Researcher: The target is a response regulator receiver domain protein from Cyanophyceae.

Target sequence: MEIPNRIMSILLVEDDEVDIMNVQRAFKKGNILNPLYIAANGLEALAMLRGTADQPPEVPNERRLILLDLNMPKMGGIEFLQKLRSDEKLRHIPVVILTTSNQDRDLVEAYNLNVAGYLLKPVDFVRFVELMATLNKYWSLSEMPR

Starting binder sequence: MSLAEEMKAVARELEEIARRAEEEGGPSPEDFRRVRELAREASRIARRMYRELDEGSPEFEAVMQAFAVSIFLVVELLAYEDQ

Predicted structure:
Amino acid sequence: MEIPNRIMSILLVEDDEVDIMNVQRAFKKGNILNPLYIAANGLEALAMLRGTADQPPEVPNERRLILLDLNMPKMGGIEFLQKLRSDEKLRHIPVVILTTSNQDRDLVEAYNLNVAGYLLKPVDFVRFVELMATLNKYWSLSEMPR
Amino acid sequence: MSLAEEMKAVARELEEIARRAEEEGGPSPEDFRRVRELAREASRIARRMYRELDEGSPEFEAVMQAFAVSIFLVVELLAYEDQ
Repeated sequence: MEIPNRIMSILLVEDDEVDIMNVQRAFKKGNILNPLYIAANGLEALAMLRGTADQPPEVPNERRLILLDLNMPKMGGIEFLQKLRSDEKLRHIPVVILTTSNQDRDLVEAYNLNVAGYLLKPVDFVRFVELMATLNKYWSLSEMPR
Repeated sequence: MSLAEEMKAVARELEEIARRAEEEGGPSPEDFRRVRELAREASRIARRMYRELDEGSPEFEAVMQAFAVSIFLVVELLAYEDQ
């Protein structure tokens, strides 16, 4: 079957096991086919995006969305965003912030770290993931009337 | 107008850029700049959605749906820069 390869890869950058499980449950419950990659901190996320000379990036180098929790150990979300936007090969990747507070929004704006949006945990990002899965299927069929 | 109408306008402009990009073999440099501007606008509308609307209300749901369309299109359009 000719299903267009327009399925985006989703990288969830999140250290909280409960939040990770909630996303994974939403993927299973919604029969969401988008590849989901999980990094527990900014260092791991960068490694998954960059790969090495001997290994390709774990996250495919195409059509990617990052769901990012700012509050993580080691390399926190702001530092990760700064490094992402400074990397010539990664700086364009859209990021949606997963947040429980307006403080995160103010910090991202203060550092001029372009993000595509904010979602409150956990209900809204589950709903967002469900909507994305529906859109991915619809656009793969490429027959949307005006 | 309503937040739902504002987010839908973002999605419609992204859709128009996507149609032109497909016809022309990719976004122009100006299109990439506009896509990034629209992503920031979507972010601002999403922030207002949480501040101004009740979760679960019809307008909140409408904003969420248009937001998902907008982010989907931002990912598709910026994927042209995956090299």

Modeller: All structures and binding effects here are computed, not measured.

Researcher: Step 1 is V69E, in the binder's third helix, where valine rests against target L135. Does it leave affinity intact?

Modeller: No, predicted affinity drops sharply. E69 finds no steady partner, the binder shifts, and its second helix loses contact with target A116 and E109. A charge is probably poorly tolerated beside that leucine.

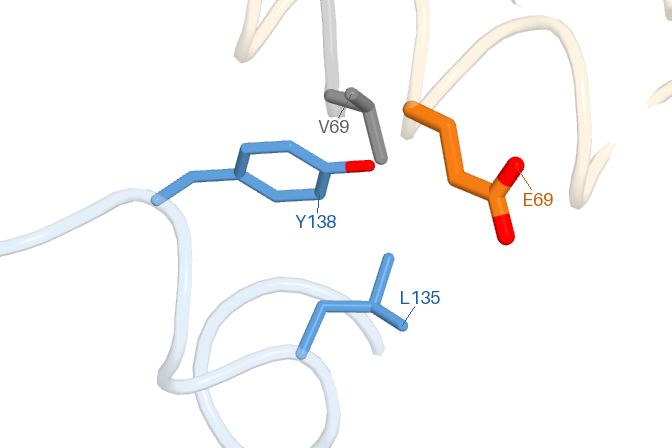
V69E near target L135 and Y138, with the old side chain gray, the new one orange and target residues blue. The close-ups each come from a single predicted structure, whose polar contacts are dashed; the text follows the consensus of the predictions, so the two can differ.

Researcher: Step 2 combines R47L, Y50L, E61R and E76L. Binder R47, E61 and E76 form salt bridges with target E109, R127 and R63, while Y50 hydrogen-bonds to D124 and the L120 backbone. True or false: this strengthens binding.

Modeller: False; predicted binding gets much weaker, with no reliable placement of the binder. Removing so many polar pairings is a plausible cause, but no mutation can be singled out.

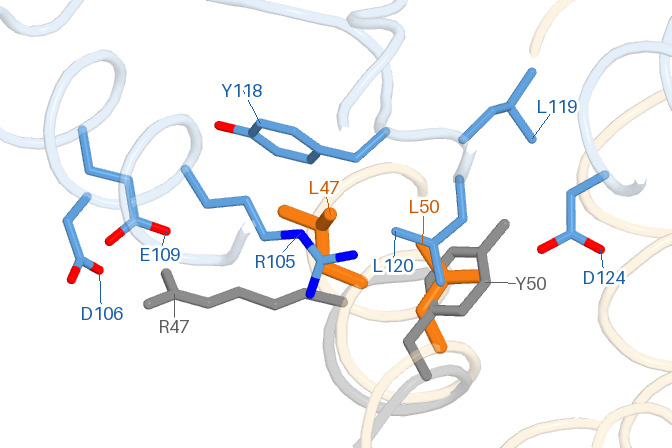
Y50L and R47L, overlaid on the earlier pose, near target R105, E109, L120 and D124.

Researcher: Step 3 is E55R, in a binder loop, where the glutamate lies near the similarly charged target D124. Tell me plainly whether it helps or harms.

Modeller: It harms predicted binding severely, leaving no dependable docking position. Reversing a repulsive charge ought to be favorable, so the contacts don't explain this.

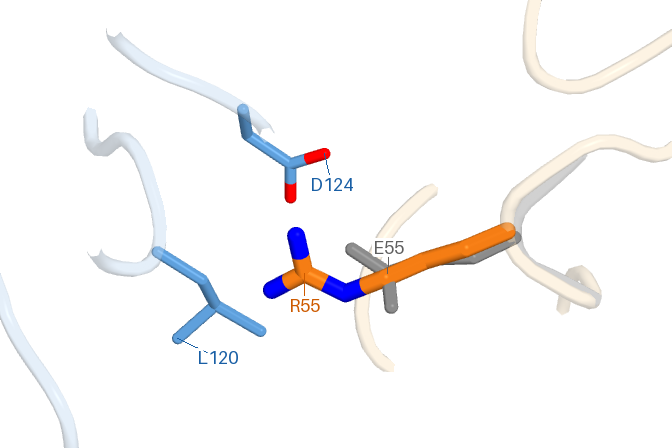
E55R, overlaid on the earlier pose, near target L120 and D124.

Researcher: Step 4 is I71F. This third-helix isoleucine nestles among target L65, V96, A116 and F128. Does the variant outperform the best design so far?

Modeller: No, it is predicted to underperform badly, and its position is uncertain. The ring is probably too bulky for that hydrophobic pocket.

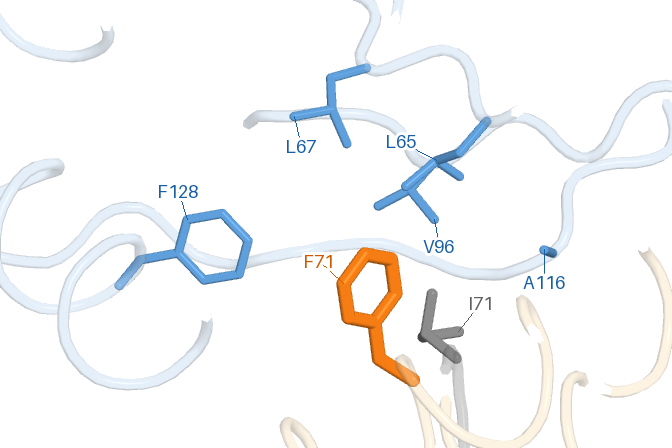
I71F among target L65, V96, A116 and F128.

Researcher: Step 5 is Y50F, in the second helix. Besides its two hydrogen bonds, the tyrosine lies against target R105, L119, L120 and D124. Would this strengthen the grip?

Modeller: No, the predicted grip weakens greatly. F50 still touches L119, L120 and D124 and adds Y118, but both hydrogen bonds vanish. The hydroxyl seems to provide an anchor that the ring alone cannot.

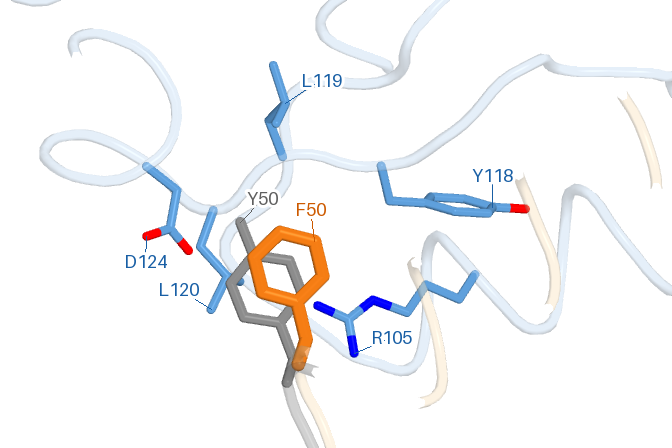
Y50F beside target Y118, L119, L120 and D124.

Researcher: Step 6 brings R47Y, E61D, F67I and E81A. Binder R47 and E61 pair with target E109 and R127, F67 covers G117, L119 and F128, and E81 touches H92. Is affinity intact?

Modeller: No, computed affinity falls steeply. The binder shifts, I67 meets target M132 instead, and the other three new residues have no stable contacts. The lost salt bridges and aromatic packing may both contribute.

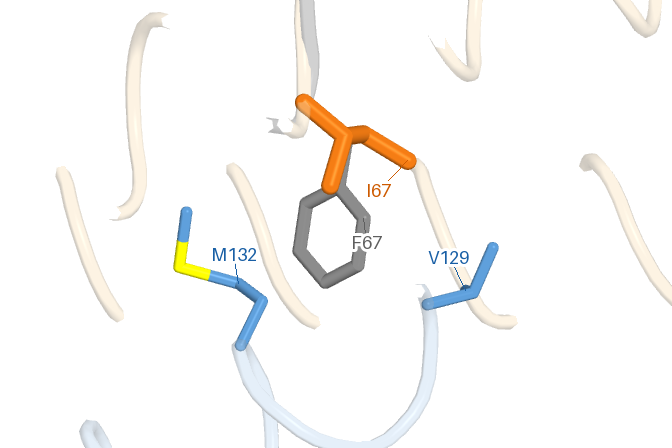
F67I near target V129 and M132, with the old binder overlaid on the new pose.

Researcher: Step 7 has R47F, M64L, A68L and D82N. Binder R47 contacts target R105 and E109, M64 touches L119, D124 and F128, and A68 touches F128 and L131. D82 has a salt bridge with R64 and hydrogen bonds to H92 and the R63 backbone. True or false: binding strengthens.

Modeller: True, predicted binding improves, and all four carry forward. In a shifted pose, F47 meets target N102, L64 lies against D124 and R127, L68 against R127 and F128, and N82 hydrogen-bonds to the E62 backbone. New hydrophobic packing may outweigh the lost salt bridges, though the credit can't be divided.

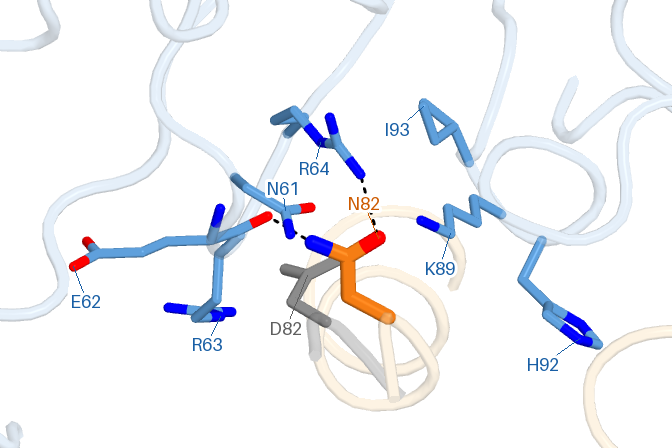
D82N near target E62, R63, R64 and H92.

Researcher: Step 8 adds E22Y, L64I, L68N and L78G. Binder E22, in the first helix, has no steady partner, the leucines at 64 and 68 flank target R127, and L78 rests on P94. Help or harm?

Modeller: Heavy harm to predicted binding, with no trustworthy pose. Asparagine and glycine remove hydrophobic surface and favor helices less than leucine, which may contribute.

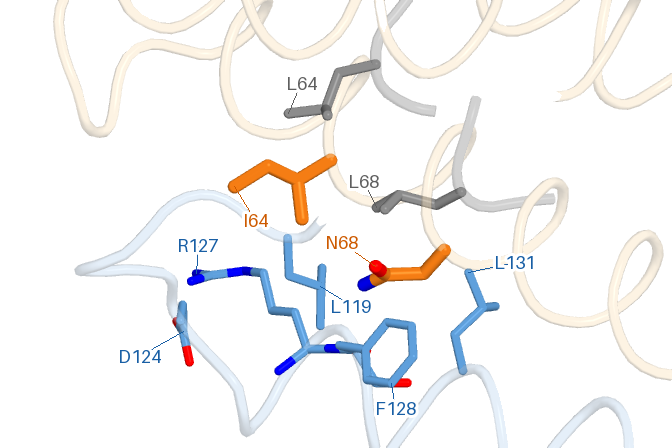
L68N and L64I near target D124, R127, F128 and L131.

Researcher: Step 9 is Y50M. The tyrosine now touches target N102 and L120 and still hydrogen-bonds to D124. Does this variant outperform the best design so far?

Modeller: No, it falls far behind in predicted binding and has no convincing placement. Methionine offers neither ring nor hydroxyl, so the D124 anchor is presumably lost.

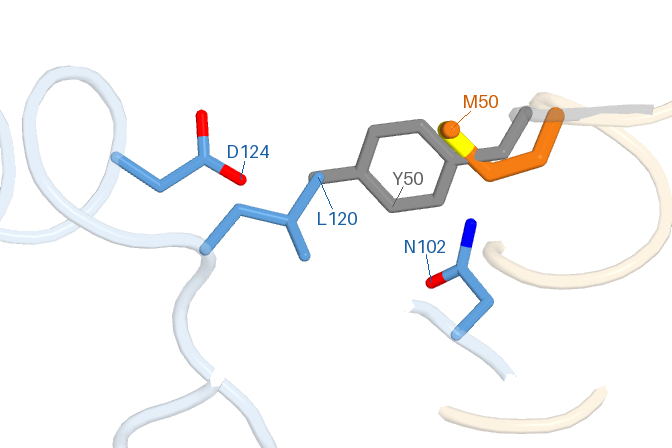
Y50M, overlaid on the earlier pose, near target N102, L120 and D124.

Researcher: Step 10 is E22A, replacing that first-helix glutamate with no steady partner. Would it strengthen the grip?

Modeller: Yes, it strengthens predicted binding and is kept. A22 has no lasting contact either. Elsewhere, binder Y80 reaches target R63, and Q83 replaces N82 in bonding to the E62 backbone. The contacts offer no direct explanation, though alanine may stabilize the helix.

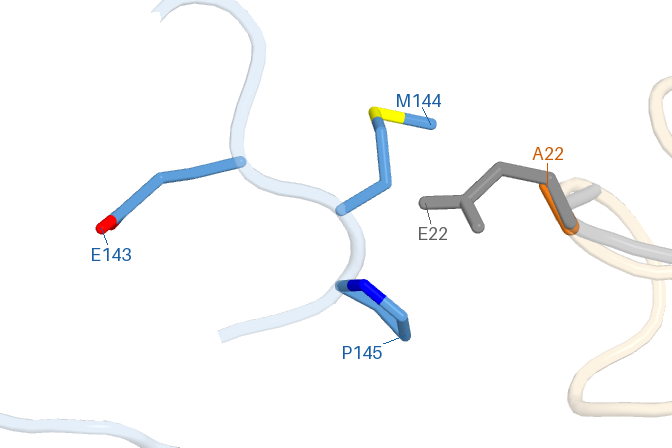
E22A near target E143, M144 and P145.

Researcher: Step 11 combines Y50E, L68V, I71V and Y80I. Binder Y50 bonds to target D124, L68 touches R127 and F128, I71 touches G117, L119 and F128, and Y80 lies against R63. Does affinity hold?

Modeller: No, predicted affinity drops a long way. E50 touches only target K121, V71 keeps only F128, and I80 loses its partner, although V68 adds L131. An acid replacing D124's partner and thinner packing at 71 are both suspects.

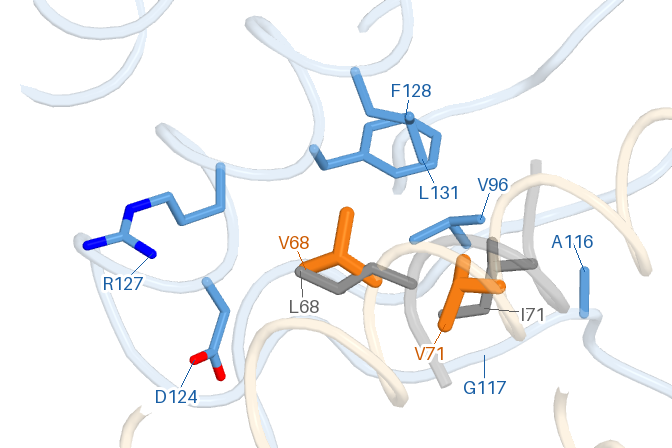
I71V and L68V near target G117, R127, F128 and L131.

Researcher: Step 12 is A39R, F47Y, E81I and Q83I. Binder A39 grazes target V115 and A116, F47 rests on R105, E81 hydrogen-bonds to H92, and Q83 bonds to the E62 and R63 backbone. True or false: binding strengthens.

Modeller: False; computed binding is far weaker. R39 gains a salt bridge with target E109 and a bond to the V115 backbone, and Y47 stays on R105. But both isoleucines give up hydrogen bonds, and binder R40 loses its bond to N114. Those losses may outweigh the gains.

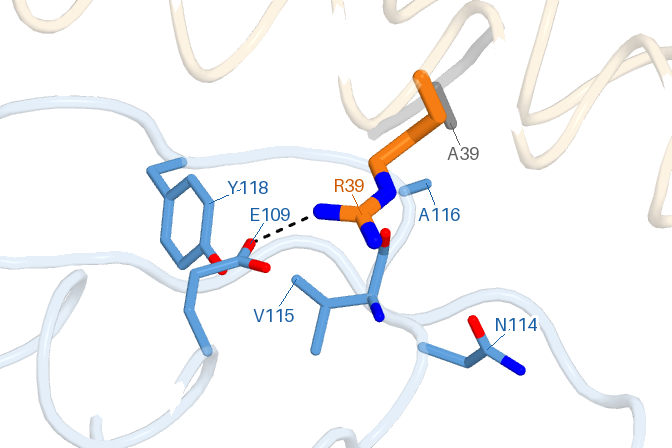
A39R near target E109, N114, V115 and A116.

Researcher: Step 13 has A46V, Y50H, E61D and E81K. Binder A46 brushes target R105, while Y50, E61 and E81 pair with D124, R127 and H92. Plainly, does this help or harm?

Modeller: It harms predicted binding greatly. V46 only skims target D124, while H50 and D61 preserve their pairings. K81 touches H92 without a hydrogen bond, and binder R40 again loses N114. These changes don't clearly explain so large a drop.

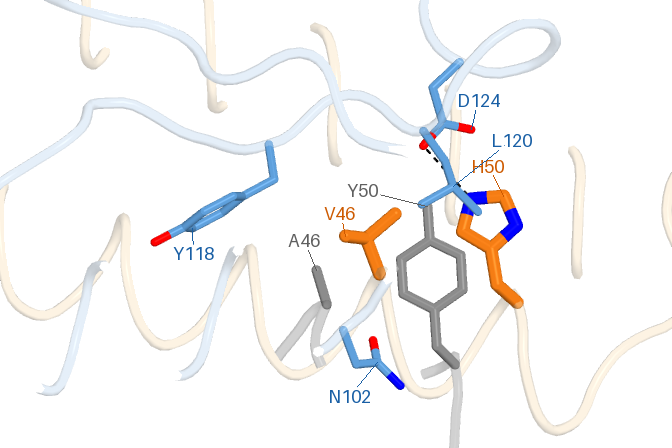
Y50H and A46V near target N102, Y118, L120 and D124.

Researcher: Step 14 is F67Y, in the third helix, where the ring now makes only slight contact with target Y118. Does it outperform the best design so far?

Modeller: Yes, it outperforms in predicted binding and is kept. Y67 hydrogen-bonds to the Y118 backbone, and binder A22 and Y80 gain contact with target L141. The added hydroxyl probably satisfies an exposed backbone group on that strand.

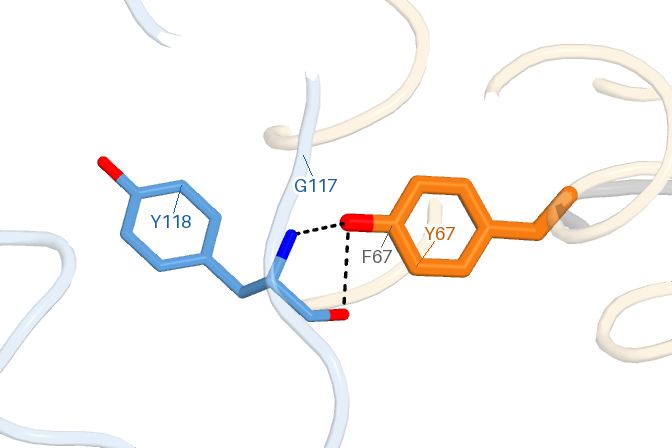
F67Y beside target G117 and Y118.

Researcher: Step 15 is L78K, late in the third helix, where leucine leans on target P94. Would it strengthen the grip?

Modeller: No, the predicted grip weakens. K78 still touches P94 and binder R40 gains a salt bridge with E109, but contacts from A22 to L141 and A39 to A116 disappear. Lysine probably suits the nonpolar proline less well.

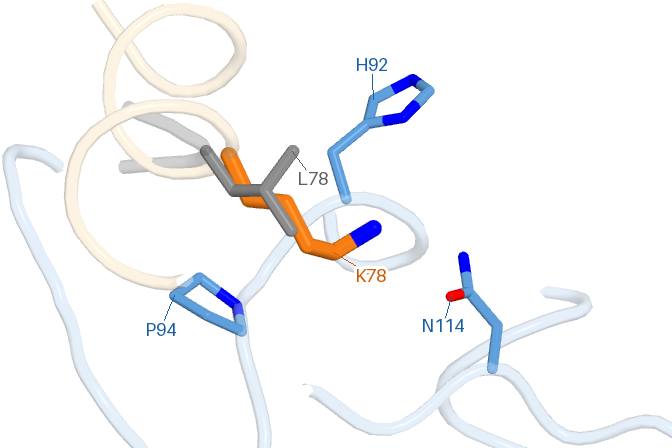
L78K near target H92, P94 and N114.

Researcher: Step 16 combines R36N, L68H, F72Y and Y80P. Binder R36 grazes target H92, L68 touches R127 and F128, F72 covers M132 and L135, and Y80 meets R63 and L141. Is affinity intact?

Modeller: No, predicted affinity drops. N36 reaches target N114, H68 adds D124, and Y72 adds a hydrogen bond to N136, but P80 scarcely touches E62 and R63. Proline may disturb the helix end, and histidine may suit F128 poorly; neither is isolated.

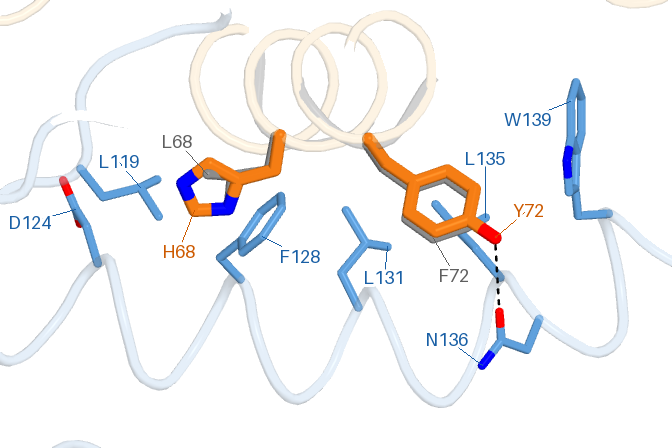
L68H and F72Y near target D124, F128, L135 and N136.

Researcher: Which design is best overall?

Modeller: The one from step 14, carrying E22A, R47F, M64L, F67Y, A68L and D82N. It has a confidently modelled interface and is predicted to bind far better than the start.

Final binder sequence: MSLAEEMKAVARELEEIARRAAEEGGPSPEDFRRVRELAREASRIAFRMYRELDEGSPEFEAVLQAYLVSIFLVVELLAYENQ

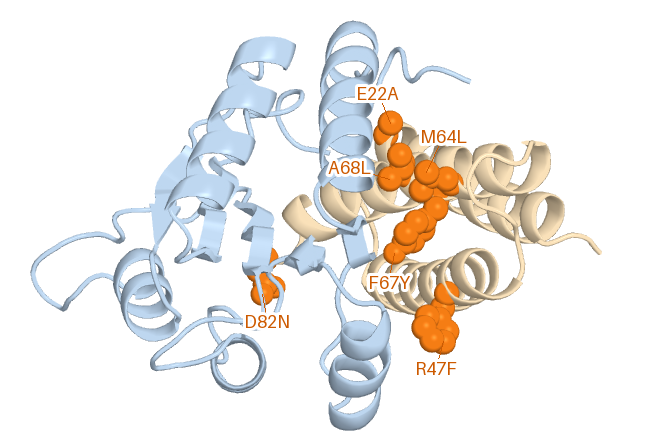
The final complex, with the target pale blue, the binder pale orange and side chains that differ from the start as orange spheres.

Researcher: What does this target want from a binder?

Modeller: The predictions favor a hydrophobic third helix: binder L68 and I71 against target F128, V69 against L131, F72 against M132 and L135, V75 against M8 and L65, and L78 against P94. They favor tyrosines at 50 and 67, hydrogen-bonding to target D124 and the Y118 backbone, and alanine over glutamate at 22.

Binder F47 and L64, and the salt bridges from E61 and E76 to target R127 and R63, belong to the best design, though their individual worth is unresolved. The predictions argue against charges at binder positions 69 and 78, phenylalanine at 71, arginine at 55, and giving up the tyrosine at 50.